Engineer: The target is a toxin from Sphingomonadales, possibly one domain of it: MRDIRLTRAAERDIGDIERFSAAEFGSAATFEYLTGLHEAMAHLRNFPGLGVPRDDLKPDVRSLRYASHRIYYRPMPRGILIQRILHYARQVRREMLDDR

The starting antibody Fv, numbered sequentially along each chain, is: VH: DVQLQESGPSLVKPSQTLSLTCSVTGDSGSSDKWSWIRKFPGNRLEYMGYVDKNGNIYYNPSLKSRISITRDTSKNQYYLDLNSVTTEDTATYYCANNDGTYWGQGTLVTVSA VL: DIVLTQSPATLSVTPGNSVSLSCRASQSIGFLLHWYQQKSHESPRLLIKYGWFIMSGIPSRFSGSGSGTDFTLSINSVETEDFGMYFCQQGNRKNYTFGGGTKLEIK

Backbone model:
């Protein structure tokens, strides 16, 4: 079946979102936000073309906005690789989109 | 790649303090949390606590009166002190970064008279 | 404290067959559940983070599912290298706990 893989940077991004949200909005709001983020990534697994192409950054990279963040990902033969999950106002450079 | 290594005594007497060091190499700033976890005989794991890059600390409530986790960022070393040990503290002690992205090899500590 | 109950305690399987390992939380933890593998004489290895996300370098025969209180680790077509202990782990801002583990052994 199709899988969802995280880079190390994306893993850290999720942790940063959790810590920031818990500090600013409390644990209940954080739980809801992360649940929605998790569901958005599951949707991308099923529909890898849902995000917009970001050839301006790297070939094969796409992004999808979820609330205050953008999910940067790359379709894979058997799923998706989540590369970064960054606040939508952040300037994104190609060097930030590592497959590790 | 990040490498972690635990060091310290392999034998500690009851009522004394167990002190361990986690030495970290190869970390180019990707880690933001450093944890201590132990594995008892019988394969039970216990999360002991962490310190993060901002100095925030978490201690497992069952250990809170006996545990201290500190750091020396200039040496990339993270320390565990566990006071007033008993034979029930015999375990393999691991350090790990972030929620277990990398683990040390573990060090067996025996508490025995 | 949130208690994680893993079942079964021991699971015997012939290589090539598929298995599912259960982890149940005493109260909802959303998707904040992680799965680890530990073989004899090795450190634990993180397999799956946040319920579903397969870590880099982990074979695609491993998958995670579930949310809330009921979580499953599935291994399609078990390989001989897969035998060992499997632990689930949860962490929120209050506490961090492990399940009691499931031993996966050759039948």
């Amino acid at each position: 079946m199709r899988d969802i893989r995280l880079t190390r940077a994306a893993e850290r991004d999720i942790g940063d979102i959790e810590r920031f949200s818990a500090a600013e909005f409390g644990s209940a709001a954080t739980f809801e936000y992360l649940t929605g983020l998790h569901e958005a990534m599951a949707h991308l697994r099923n529909f890898p073309g849902l995000g917009v192409p970001r050839d301006d950054l790297k070939p094969d990279v796409r992004s999808l906005r979820y609330a205050s963040h953008r999910i940067y990902y790359r379709p894979m033969p058997r799923g998706i690789l989540i590369q970064r999950i960054l606040h939508y106002a952040r300037q994104v450079r190609r060097e930030m989109l590592d497959d590790r | 790649d990040v490498q972690l290594q635990e060091s310290g005594p392999s034998l500690v007497k009851p009522s004394q303090t167990l002190s361990l060091t986690c030495s970290v190499t190869g970390d180019s700033g990707s880690s933001d949390k450093w944890s201590w976890i132990r594995k008892f005989p019988g394969n039970r794991l216990e999360y002991m606590g962490y310190v993060d890059k901002n100095g925030n600390i978490y201690y497992n409530p069952s250990l809170k009166s006996r545990i201290s986790i500190t750091r020396d960022t200039s040496k990339n070393q993270y320390y565990l002190d566990l006071n007033s040990v008993t034979t029930e503290d015999t375990a393999t002690y691991y350090c790990a970064n972030n929620d277990g992205t990398y683990w040390g090899q573990g060090t067996l500590v025996t508490v025995s008279a | 404290d949130i208690v994680l109950t893993q079942s079964p305690a021991t699971l015997s399987v012939t290589p090539g067959n598929s298995v599912s390992l259960s982890c149940r939380a005493s109260q909802s933890i959303g998707f904040l559940l992680h799965w680890y593998q530990q073989k004899s004489h090795e450190s634990p290895r993180l397999l799956i983070k946040y319920g579903w996300f397969i870590m880099s370098g982990i074979p695609s025969r491993f998958s995670g599912s579930g949310s809330g209180t009921d979580f499953t680790l599935s291994i399609n077509s078990v390989e001989t290298e897969d035998f060992g202990m499997y632990f689930c782990q949860q962490g929120n801002r209050k506490n961090y706990t492990f399940g009691g583990g499931t031993k996966l052994e050759i039948k």

Analyst: Every structure and binding outcome here is predicted rather than measured.

Engineer: What is the expected outcome of light-chain tyrosine in place of Leu32, aspartate in place of Trp52, tyrosine in place of Phe53 and leucine in place of Ile54? On the target, Leu32 grazes Glu18 and Leu34, Trp52 meets His38 and Ala42, Phe53 nestles among Ile4, Leu6, His38 and Met41, and Ile54 pairs backbones with Ile4.

Analyst: Binding is predicted to be weaker than at the start, with no reliable pose. Adding polarity to a largely hydrophobic contact may be responsible.

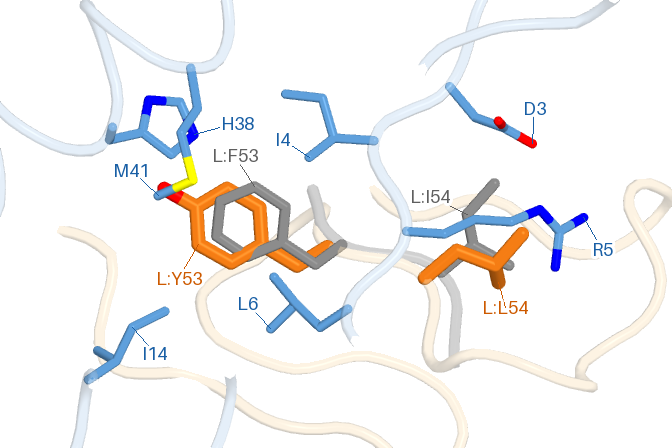
Light-chain tyrosine in place of Phe53 and leucine in place of Ile54, old side chains gray and new orange, near target Ile4, Leu6 and Met41 in blue. Dashes in these pictures mark polar contacts in a single prediction; the text follows the consensus of the predictions, so the two can differ.

Engineer: Imagine only light-chain tyrosine in place of Trp52 and lysine in place of Arg93. The tryptophan rests on target His38 and Ala42; the arginine brushes target Arg19. How does affinity compare?

Analyst: Predicted affinity is lower than the incumbent's. Both changes are conservative, and without a dependable pose the loss goes unexplained.

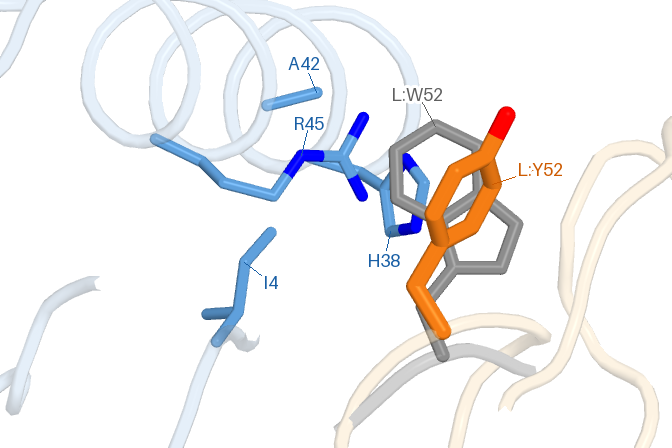
Light-chain tyrosine in place of Trp52, near target His38 and Ala42.

Engineer: Light-chain methionine in place of Gly30, which skims target Phe31, and asparagine in place of Lys49, which salt-bridges target Glu11: good idea or bad?

Analyst: Bad; predicted binding drops, and no clear pose emerges. Neutral asparagine cannot keep the salt bridge, which may contribute.

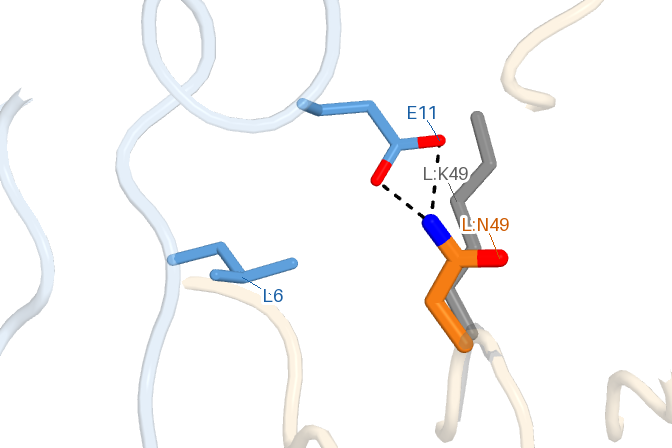
Light-chain asparagine in place of Lys49, near target Leu6 and Glu11.

Engineer: What should follow from light-chain isoleucine in place of Leu32, arginine in place of both Lys49 and Tyr50, and tyrosine in place of Arg93? Lys49 pairs with target Glu11, Tyr50 contacts target Ile14 and His38, and the others hardly engage.

Analyst: Predicted binding is diminished, with the pose unresolved. Arginine may be a poor substitute for a ring against hydrophobic target Ile14.

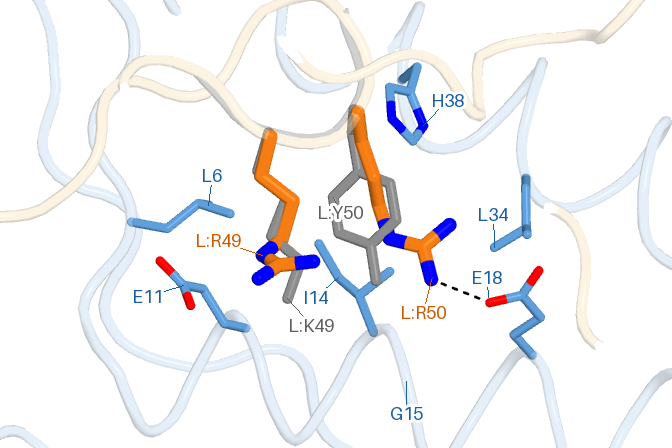
Light-chain arginine in place of Lys49 and Tyr50, near target Glu11, Ile14 and His38.

Engineer: Suppose the only change is light-chain tyrosine in place of Ile29, a CDR-L1 residue just reaching target Phe31. How does that compare?

Analyst: Lower predicted affinity, and no trustworthy pose. So faint a contact explains little; perhaps the larger ring disturbs the loop.

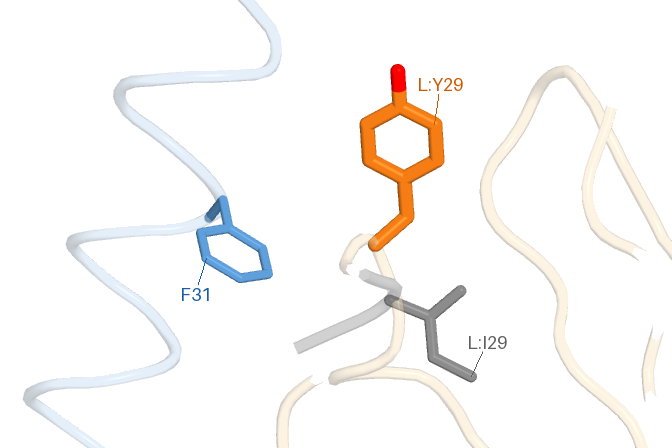
Light-chain tyrosine in place of Ile29, overlaid on the earlier pose near target Phe31.

Engineer: Is light-chain tryptophan in place of Leu32, with leucine in place of Met55, a good idea? Leu32 grazes target Glu18 and Leu34; Met55's backbone hydrogen-bonds to target Arg5.

Analyst: Yes, predicted affinity rises, making this the incumbent. Trp32 lies against target Glu18, Phe31 and Leu34, while Leu55 keeps the backbone bond. The broad indole plausibly fills a gap, though neither change is tested alone.

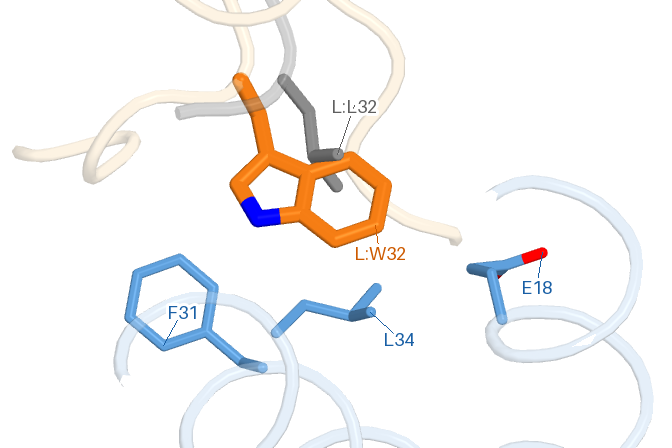
Light-chain tryptophan in place of Leu32, near target Glu18, Phe31 and Leu34.

Engineer: What is expected from heavy-chain aspartate in place of Lys33 and light-chain lysine in place of Gly30? Lys33 sits near the like charge of target Arg19, and Gly30 skims target Phe31.

Analyst: Binding is expected to improve, so both carry forward. Asp33 salt-bridges target Arg19, and Lys30 leans on target Phe31. Light-chain Ser56 also gains a backbone bond with target Leu6. Turning repulsion into attraction likely helps.

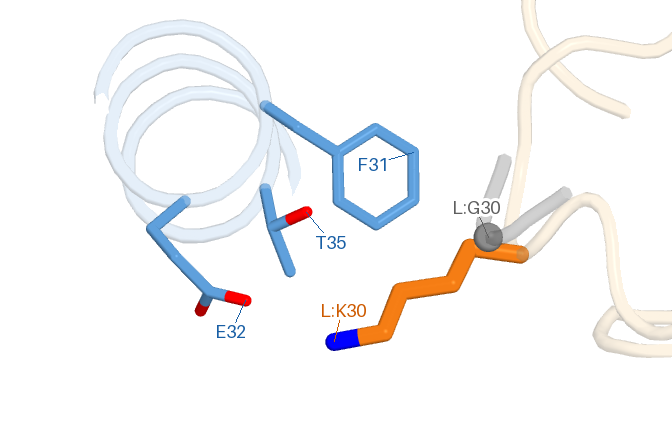
Light-chain lysine in place of Gly30, near target Phe31, Glu32 and Thr35.

Engineer: Picture heavy-chain glutamine in place of Asp33, plus light-chain histidine in place of Trp32, leucine in place of Ile54 and glutamine in place of Arg93. Their present target partners are, respectively, Arg19; Phe31 and Leu34; the Asp3 to Leu6 strand; and Glu18 and Ala22. Where does affinity land?

Analyst: Far below the incumbent's in the prediction, with no credible pose. Giving up a salt bridge and a large packing surface together may be the cause.

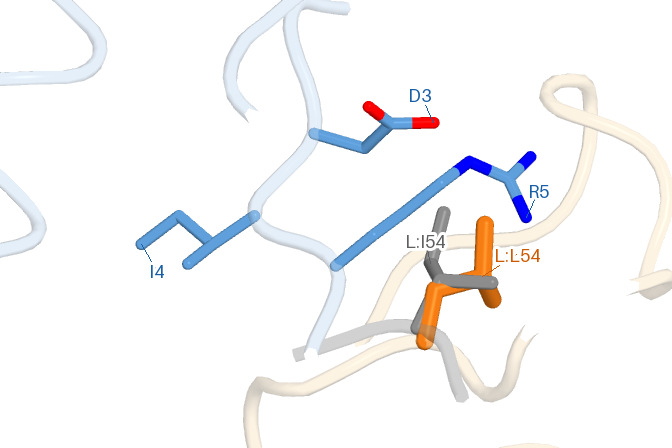
Light-chain leucine in place of Ile54, near target Asp3, Ile4 and Arg5.

Engineer: Heavy-chain lysine in place of Asn98 and light-chain alanine in place of Asn92, where neither asparagine holds a consistent target contact: good or bad?

Analyst: Good; modelled affinity rises, and both stay. Lys98 just reaches target Glu18, light-chain Arg93 loses its packing there, and Ala92 makes no lasting contact. Charge attraction might help, but these contacts hardly explain the gain.

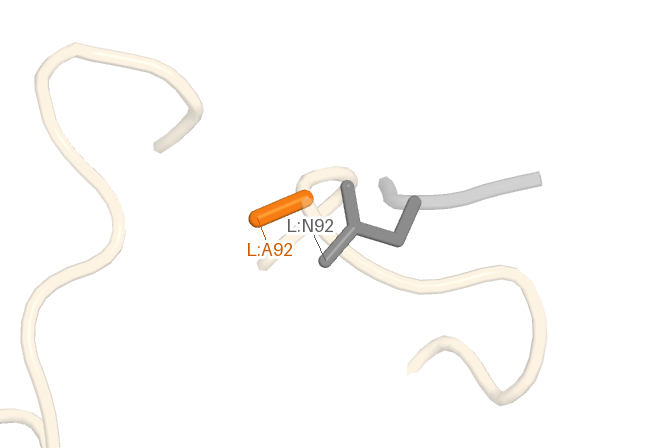
Light-chain alanine in place of Asn92, with no target residue close enough to draw.

Engineer: What is the likely result of heavy-chain asparagine in place of Asp99, with light-chain threonine in place of Phe31, glutamine in place of Phe53 and valine in place of Ile54? On the target, they currently touch like-charged Glu11, Thr35 and His38, the patch around Leu6 and Met41, and the strand, respectively.

Analyst: Predicted binding is much weaker, without a settled pose. Taking the aromatic ring from that hydrophobic patch is a reasonable suspect among the four changes.

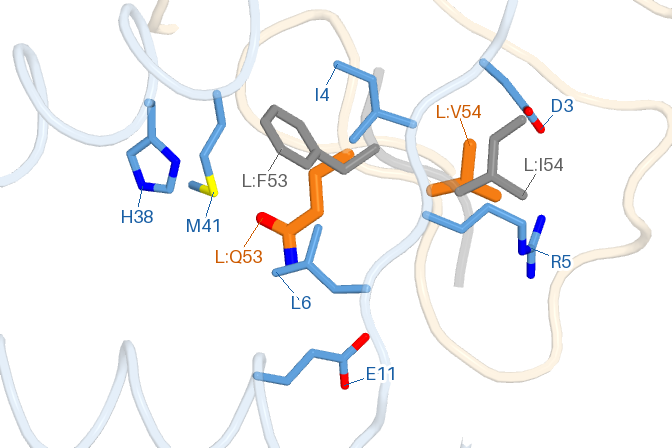
Light-chain glutamine in place of Phe53 and valine in place of Ile54, near target Ile4, Leu6 and Met41.

Engineer: Consider isoleucine in place of both heavy-chain Lys53 and light-chain Trp52. The lysine presses against target Arg19; the tryptophan covers target Ile4, His38, Ala42 and Arg45. How does this variant compare?

Analyst: Higher predicted affinity, so it becomes the incumbent. Heavy-chain Ile53 only brushes target Arg19, and light-chain Ile52 retains target Ile4 and Ala42. Relieving repulsion may help, and position 52 apparently needs no aromatic ring.

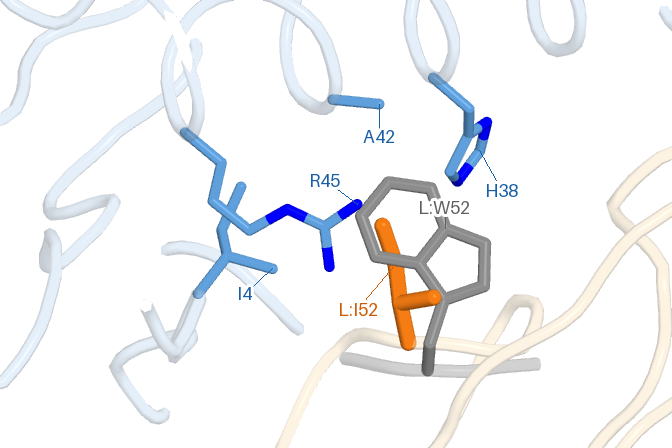
Light-chain isoleucine in place of Trp52, near target Ile4, His38, Ala42 and Arg45.

Engineer: Light-chain arginine in place of Phe31, which now rests against target Glu39: good idea or bad?

Analyst: Good; computed affinity rises, and the change is kept. Arg31 salt-bridges target Glu39 and contacts His38 and Ala42 beside it. Light-chain Trp32 and Ala92 also gain packing, so both charge pairing and a closer fit may contribute.

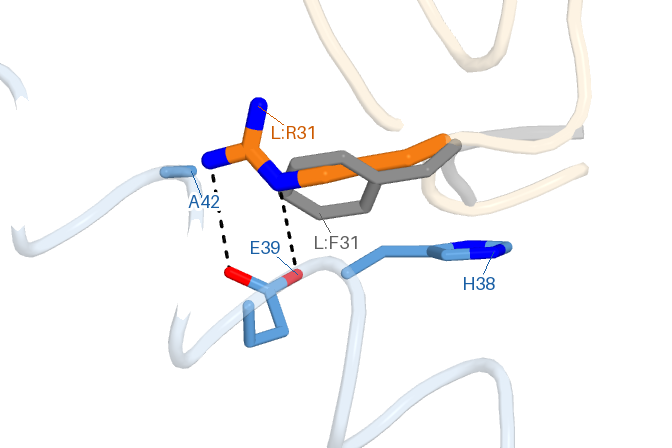
Light-chain arginine in place of Phe31, near target His38, Glu39 and Ala42.

Engineer: What do you expect from light-chain lysine in place of Arg31, glutamate in place of Ile52, and leucine in place of both Phe53 and Ile54? Arg31 bridges to target Glu39, Ile52 meets target Ile4, Ala42 and Arg45, and the others hold the hydrophobic patch and strand.

Analyst: Binding is expected to diminish. Glu52 gains a salt bridge with target Arg45, and Leu53 keeps the ring's partners. However, Lys31 loses target Glu39, Leu54 loses target Asp3, and light-chain Tyr50 leaves target Ile14. The scattered losses seem to outweigh the new bridge.

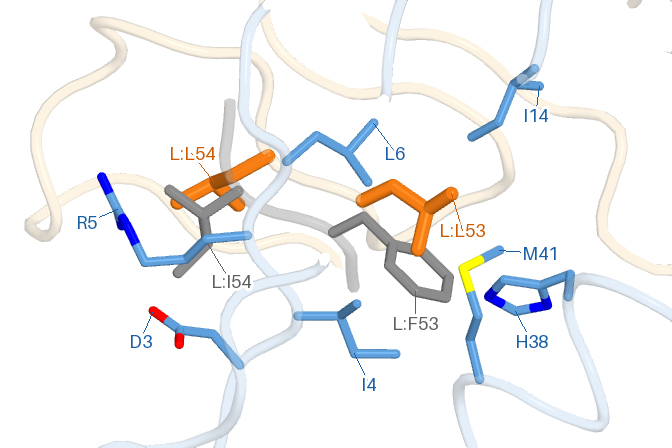
Light-chain leucine in place of Phe53 and Ile54, near target Asp3, Ile4, Leu6 and Met41.

Engineer: Imagine just heavy-chain serine in place of Thr101, which grazes target Glu11. How does affinity compare?

Analyst: It is predicted to be roughly unchanged, so the incumbent stands. Serine touches that glutamate just as lightly, suggesting threonine's methyl group adds little.

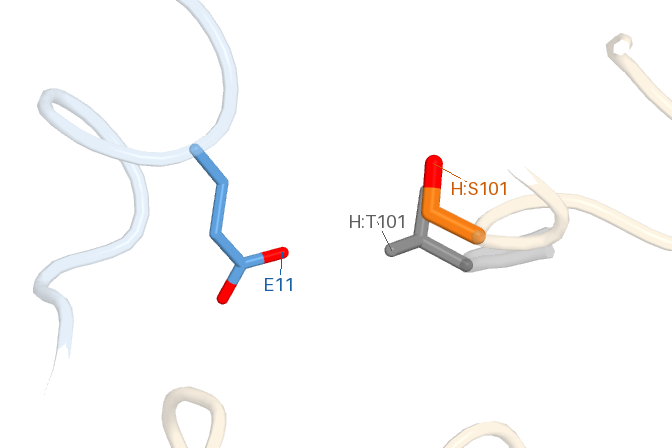
Heavy-chain serine in place of Thr101, near target Glu11.

Engineer: Heavy-chain alanine in place of Thr101, beside target Glu11, and light-chain lysine in place of Arg31, which engages target His38, Glu39 and Ala42: good or bad?

Analyst: Bad; expected binding drops. Ala101 skims target Arg8 and Glu11, while Lys31 keeps only target Glu39, without the salt bridge. Lysine apparently cannot reproduce arginine's contacts despite its charge, though alanine may share the blame.

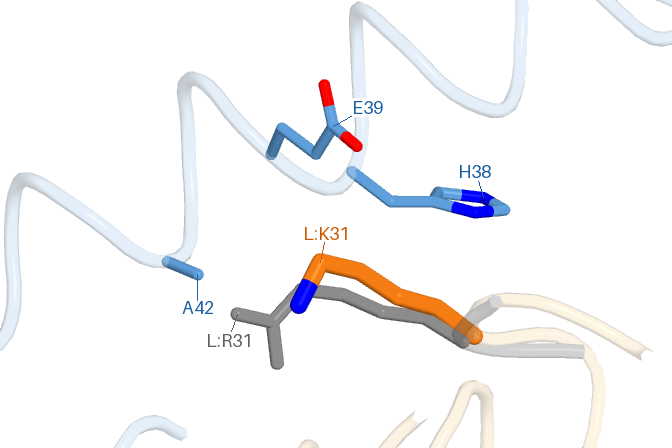
Light-chain lysine in place of Arg31, near target His38, Glu39 and Ala42.

Engineer: What is the outlook for heavy-chain lysine in place of Asn54, glycine in place of Asp99 and serine in place of Thr101, with light-chain threonine in place of Arg31? In order, they now brush target Ala23, sit near like-charged target Glu18, graze target Glu11 and salt-bridge target Glu39.

Analyst: Predicted binding improves, and all four are kept. Lys54 rests on target Ala23, and Gly99 removes the repulsion. Ser101 and Thr31 hydrogen-bond to target Glu11 and His38, respectively. Together these may outweigh the lost bridge. Serine alone makes little difference and threonine also appears in a losing variant, so context seems to matter.

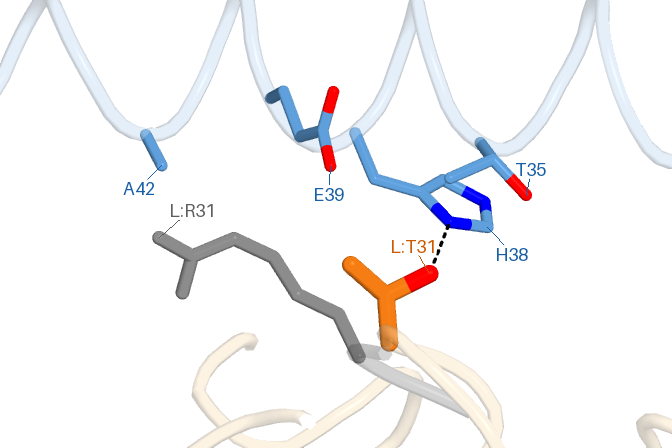
Light-chain threonine in place of Arg31, near target Thr35, His38 and Glu39.

Engineer: Which design is best overall?

Analyst: That variant, which has a confidently modelled interface and far better predicted binding than the start: VH: DVQLQESGPSLVKPSQTLSLTCSVTGDSGSSDDWSWIRKFPGNRLEYMGYVDIKGNIYYNPSLKSRISITRDTSKNQYYLDLNSVTTEDTATYYCANKGGSYWGQGTLVTVSA VL: DIVLTQSPATLSVTPGNSVSLSCRASQSIKTWLHWYQQKSHESPRLLIKYGIFILSGIPSRFSGSGSGTDFTLSINSVETEDFGMYFCQQGARKNYTFGGGTKLEIK

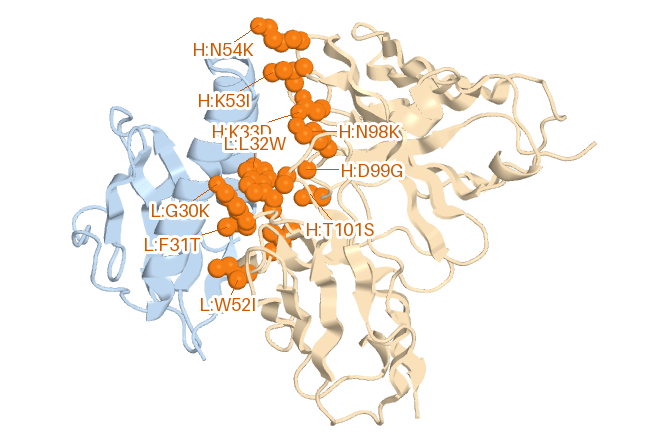
The whole final complex, target pale blue and binder pale orange, with side chains that differ from the start as orange spheres.

Engineer: What does this target want from a binder?

Analyst: The predictions favor a hydrophobic light-chain CDR-L2: Tyr50 against target Ile14, Ile52 against target Ile4 and Ala42, and Phe53 among target Ile4, Leu6, His38 and Met41. Light-chain Ile54 and Ser56 pair backbones with the target strand. In CDR-L1, they favor bulky Trp32 against target Phe31 and Leu34, Lys30 by target Glu32, and a residue at 31 that engages target His38, either arginine or, in suitable company, threonine.

On the heavy chain they favor complementary polar groups: Asp32 and Asp33 by target Arg19, Lys98 by target Glu18, and Ser101's hydroxyl by target Glu11. They argue against like charges facing target Arg19 or Glu18, and against tyrosine at light-chain 29. Replacing light-chain Lys49, Tyr50, Phe53 or Ile54, or putting lysine at light-chain 31, also looks unfavorable, though that evidence comes only from combined changes.